Fitting a helical minibinder to a cyanobacterial hydrogenase maturation protease

This site on a hydrogenase maturation protease from Cyanophyceae poses a problem of mixed chemistry. Greasy helical side chains lie beside glutamates, hydroxyls and loop backbone, and a binder must cover the former without depriving the latter of hydrogen bonds.

The target sequence: MMDYLIIGFGNTLRGDDGVGPQVAEAIAQWQLANVRSRSVHQLTPELAAEIAQAQTVIFVDATVQGETVQWRAIAAGAEAPCTAHYADPRSLLVISQILYGRSPQAYELLIPAVDFSFGETLSETTKNNLKVALEKLKKILGSDLQKA

The starting 94-residue minibinder: DEDEQDKVKKLVLEYLIRFFKLVGKMRASSGGDDDEVSKLIKKQYADFLKAIREAVEKGSRRKGRKRLEKKLDKKLDELKSEIEELLEDEDEDD

All structures and outcomes here are computed, and none has been checked by experiment. Mutations are always in the binder, and each mutant is built on and compared with the baseline, the best design so far.

Problem. Binder L16 rests on target P45 and I95, L49 and R53 lie against target I98, and G24 grazes target A84 and H85. What do L16V, G24A, L49F and R53V do?

Solution. The mutant ranks far lower, with no reliable binding pose. Shortening L16 while enlarging L49 may spoil the nonpolar fit, but no single cause can be isolated.

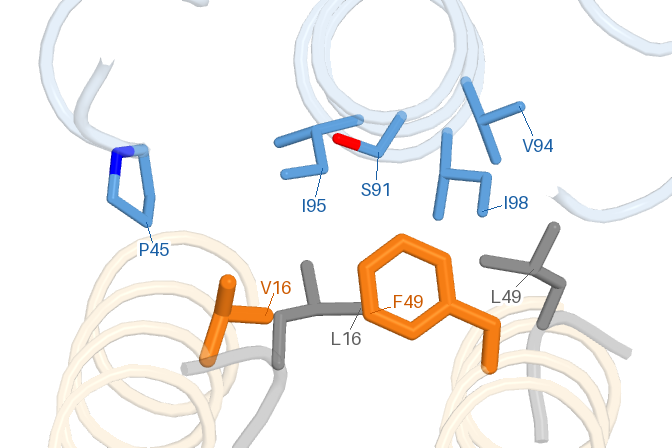
L16V and L49F near target P45, I95 and I98, with old side chains gray, new ones orange and target residues blue. Dashes in these pictures mark polar contacts in a single prediction; only those that persist from model to model count as bonds in the text.

Problem. Binder K9 meets target L99 and Y100, I17 meets target P45 and E46, F20 covers target P45, P81, Y86 and A87, and I41 brushes target A80. How do K9L, I17V, F20Y and I41T fare?

Solution. They are expected to hurt badly, and no dependable pose emerges. One possibility is that the added hydroxyl suits F20's largely nonpolar surroundings poorly.

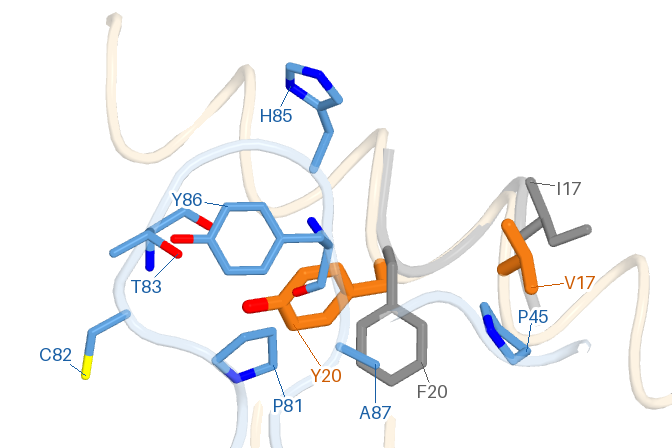
F20Y and I17V overlaid on the baseline pose, near target P45, P81, Y86 and A87.

Problem. Binder R27 hydrogen-bonds to the backbone of target P81, and R53 leans on target I98. Binder K21 and K42 skim target H85 and A80, respectively. What follows from K21F, R27K, K42R and R53I?

Solution. This mutant ranks much lower and cannot be placed with confidence. Lysine may fail to reproduce arginine's reach to the loop backbone.

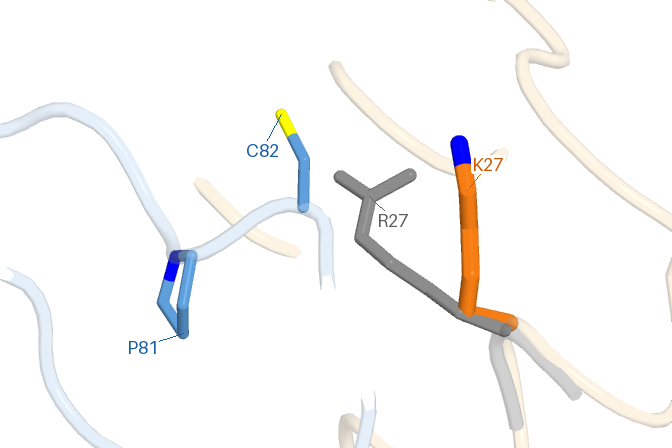
R27K overlaid on the baseline pose, beside target P81 and C82.

Problem. Binder Y45 touches target A78 and E79 and hydrogen-bonds to target S91. What if Y45E joins K9E, F20Y and K21A, at the positions facing target L99, P45 and H85?

Solution. The design ranks far lower, its pose uncertain. Glutamates near target L99 and E79 could bring both a burial cost and charge repulsion.

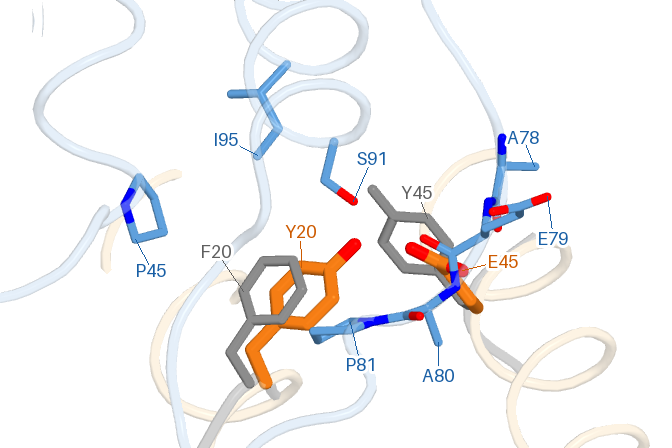
F20Y and Y45E overlaid on the baseline pose, near target P45, E79, P81 and S91.

Problem. Binder I17 sits against target P45 and E46, while Y45 bonds to target S91. What happens with I17S and Y45F?

Solution. The pair ranks far higher and becomes the baseline. Binder S17 hydrogen-bonds to target E46, and F45 rests against target S91. Serine plausibly suits the carboxylate better than isoleucine, and the tyrosine's bond appears dispensable, though the credit cannot be divided.

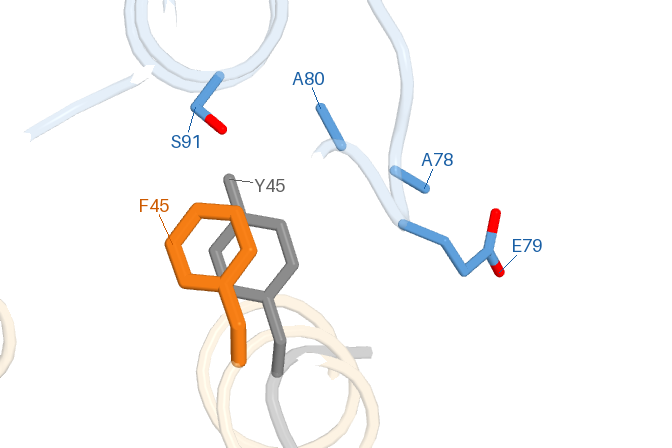
Y45F beside target A78, E79, A80 and S91.

Problem. Binder L13 covers target P45 and L99, and F20 now contacts target P45, C82, Y86, A87 and I95. Binder K21 grazes target Y86, and R53 meets target I98. How do L13I, F20L, K21I and R53V compare?

Solution. They rank far lower, with no trustworthy pose. Leucine probably cannot fill the space of an aromatic ring, and the three new beta-branched residues are less suited to helices.

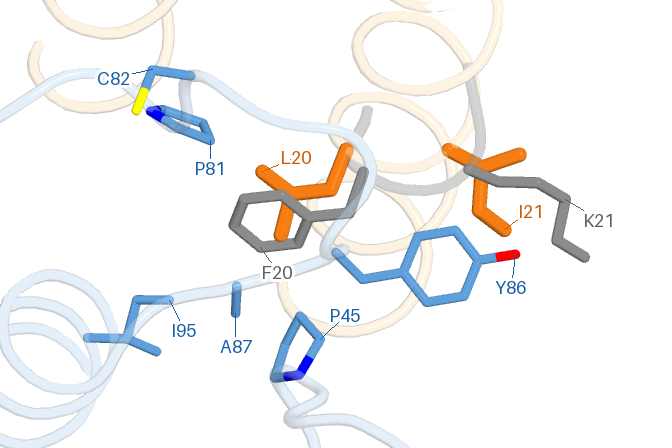
F20L and K21I near target P45, C82, Y86 and I95.

Problem. Binder K9 lies along target L99 and Y100, and R27 now bonds to the backbone of target C82. What is the effect of K9Q and R27K?

Solution. A large drop in rank results. Binder Q9 keeps target Y100 and bonds to the L99 backbone, and binder L13 gains target E46, but K27 merely brushes target T83. The lost loop bond may outweigh those gains.

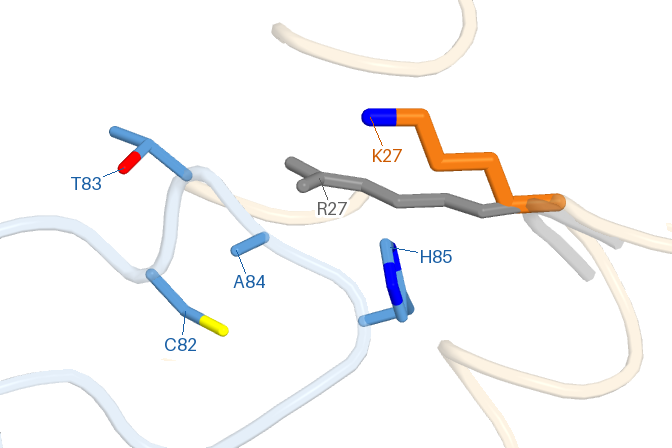
R27K near target C82, T83, A84 and H85.

Problem. Binder L13 spans target P45 and L99, while V56 scarcely reaches target I98 and L99. What comes of L13T and V56M?

Solution. The mutant ranks lower. Binder M56 settles on target L99, but T13 loses that residue and touches target P45 and E46. Threonine seems too short to span the nonpolar patch.

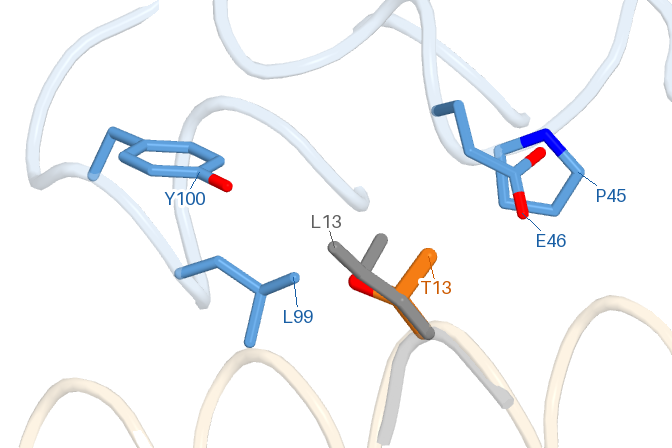
L13T among target P45, E46, L99 and Y100.

Problem. Binder K9 contacts target L99 and Y100, K21 skims target Y86, and K7 and F48 have no lasting target contact. Where do K7R, K9Q, K21E and F48L rank?

Solution. They fall below the baseline. Binder Q9 again touches target Y100 and bonds to the L99 backbone, while R7, E21 and L48 make no stable contact. Binder R27, though unchanged, loses its bond to target C82, which may contribute.

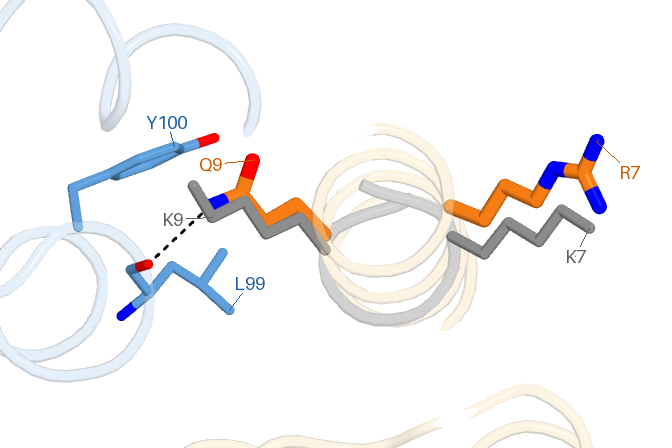
K9Q and K7R, shown with target L99 and Y100.

Problem. Binder L13 rests on target P45 and L99, and F45 on target S91. What do two tyrosines, L13Y and F45Y, bring?

Solution. They are expected to hurt greatly. Binder Y13 keeps its partners, adds target E46 and hydrogen-bonds to target Y100; binder Y45 meets target A80 and C82 and bonds to S91. These contacts do not explain the drop, although burying hydroxyls can cost more than their bonds repay.

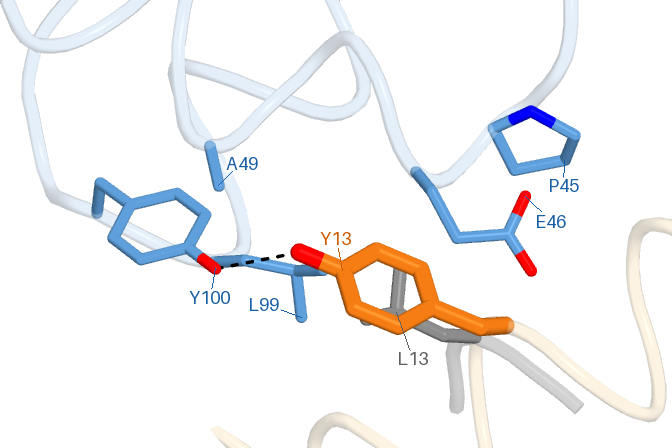
L13Y among target P45, E46, L99 and Y100.

Problem. Binder F20 reaches from target P45 and the Y86 loop to I95, and L49 touches target A78, V94 and I98. How do F20Y and L49F perform?

Solution. The pair ranks much lower. Binder Y20 bonds to target S91 but loses C82 and I95, while F49 contacts target V94 and I95. Binder R27's bond and F45's contact with target S91 also vanish, suggesting that the added bulk displaces neighbors.

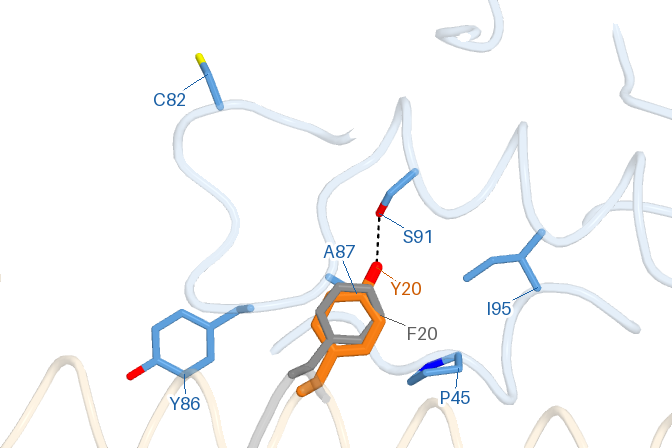
F20Y near target P45, Y86, S91 and I95.

Problem. Binder L13 covers target P45 and L99, and V56 grazes target I98 and L99. What do L13A and V56A change?

Solution. The rank falls sharply, and the pose becomes unreliable. Two methyl side chains probably leave target L99 poorly covered.

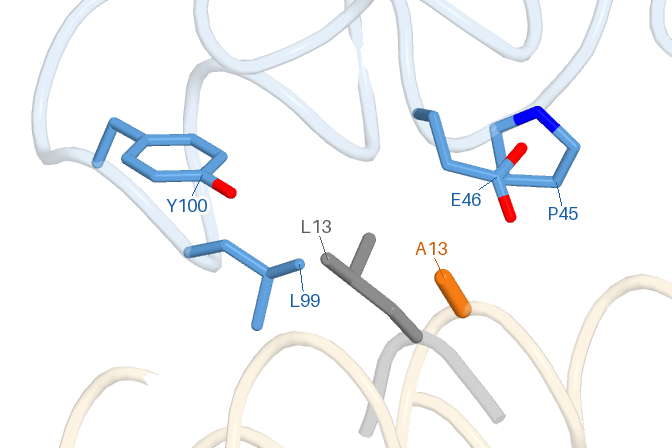
L13A near target P45, E46, L99 and Y100.

Problem. Binder V23 brushes target C82, V56 skims target I98 and L99, and A46 and A51 make no regular target contact. What about V23A, A46S, A51I and V56M?

Solution. This mutant ranks higher and is carried forward as the baseline. Binder M56 lies against target L99, and K9 gains a bond to that residue's backbone. Binder A23 still brushes target C82, while S46 and I51 stay off the interface. Methionine's reach is a plausible cause, but is not isolated; its earlier pairing with L13T may have masked a benefit.

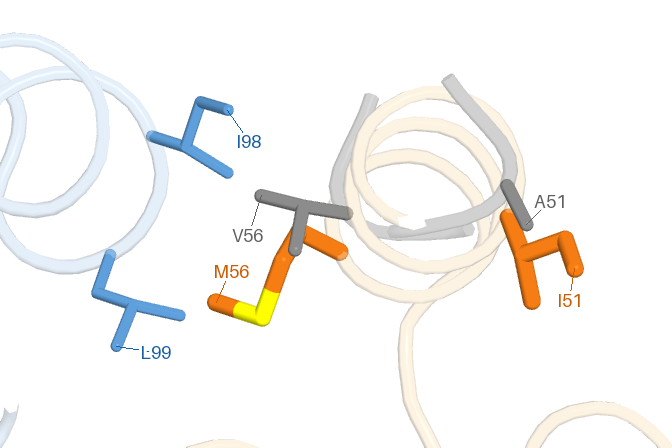
V56M and A51I, shown with target I98 and L99.

Problem. Binder L13 contacts target P45 and L99, K21 target Y86, K42 target E79, and L49 target V94 and I98. How do L13Y, K21M, K42Q and L49E fare?

Solution. They rank far lower. Binder Y13 again adds target E46 and a bond to Y100, M21 loses contact, Q42 shifts to target A80, and E49 keeps only target V94. Binder I52 picks up target I98, but F45 loses target A78, and the bonds from binder K9 to target L99 and from binder S17's backbone to target Y86 disappear. A carboxylate on the greasy helix is one likely liability.

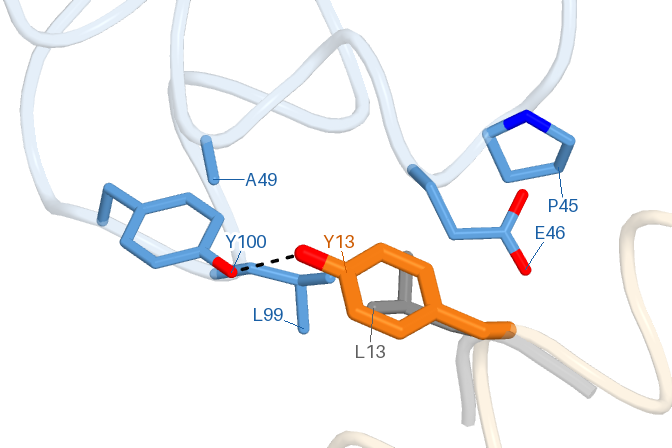
L13Y beside target P45, E46, L99 and Y100.

Problem. Binder K21 leans on target Y86 and R53 on target I98, while binder K39 and E78 have no persistent target contact. What results from K21A, K39R, R53K and E78K?

Solution. The rank is essentially unchanged, so the baseline stays. Binder A21 and K53 only graze their former partners, and R39 and K78 remain off the interface. The weakened contacts appear to be peripheral.

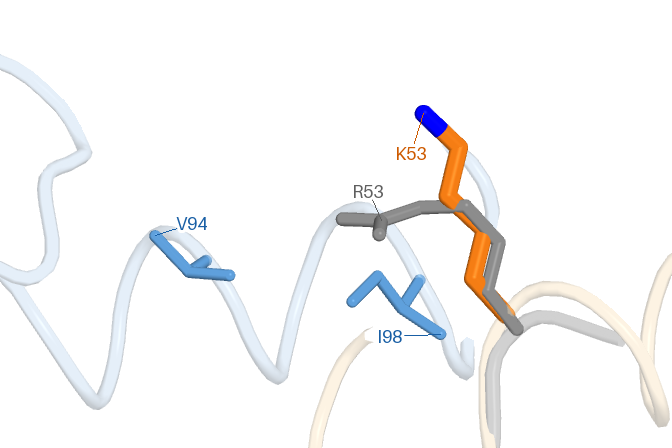
R53K near target V94 and I98.

Problem. Binder V12 meets target L99, K21 target Y86, K42 target E79, and F45 target A78, P81 and S91. What do V12E, K21P, K42I and F45G do?

Solution. They are expected to hurt severely, and no credible pose remains. Proline and glycine tend to destabilize helices, and the mutant also removes a ring and puts a charge beside target L99.

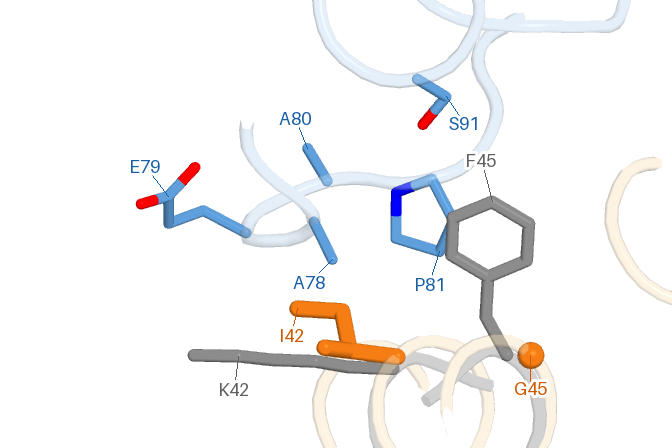
K42I and F45G overlaid on the baseline pose, near target A78, E79, P81 and S91.

The best design carries I17S, V23A, Y45F, A46S, A51I and V56M. It ranks far higher than the start, with a confidently predicted interface.

Its sequence: DEDEQDKVKKLVLEYLSRFFKLAGKMRASSGGDDDEVSKLIKKQFSDFLKIIREAMEKGSRRKGRKRLEKKLDKKLDELKSEIEELLEDEDEDD

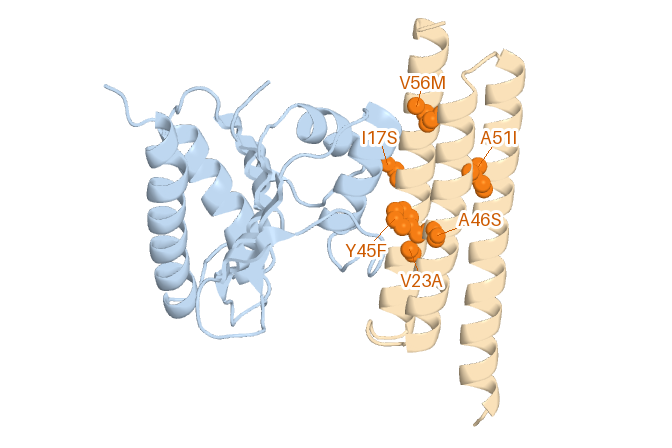
The final complex, with the target pale blue, the binder pale orange and side chains that differ from the start as orange spheres.

The predictions favor continuous nonpolar cover of target P45, V94, I95, I98 and L99, supplied by binder V12, L13, L16, F20, L49 and M56. They favor phenylalanine at binder positions 20 and 45, against the target's P81 loop, and a small polar residue at 17, near target P45 and E46. Binder K9 at the target L99 backbone and R27 beside target C82 look worth keeping, whereas positions 21 and 53 seem to tolerate lighter contact.

Since the mutations came in groups, each preference is an inference. The predictions disfavor shrinking or enlarging binder L13, replacing F20, putting acids against the nonpolar patch and placing helix breakers at the interface. They also disfavor tyrosine at binder positions 13, 20 and 45, even where it adds a hydrogen bond.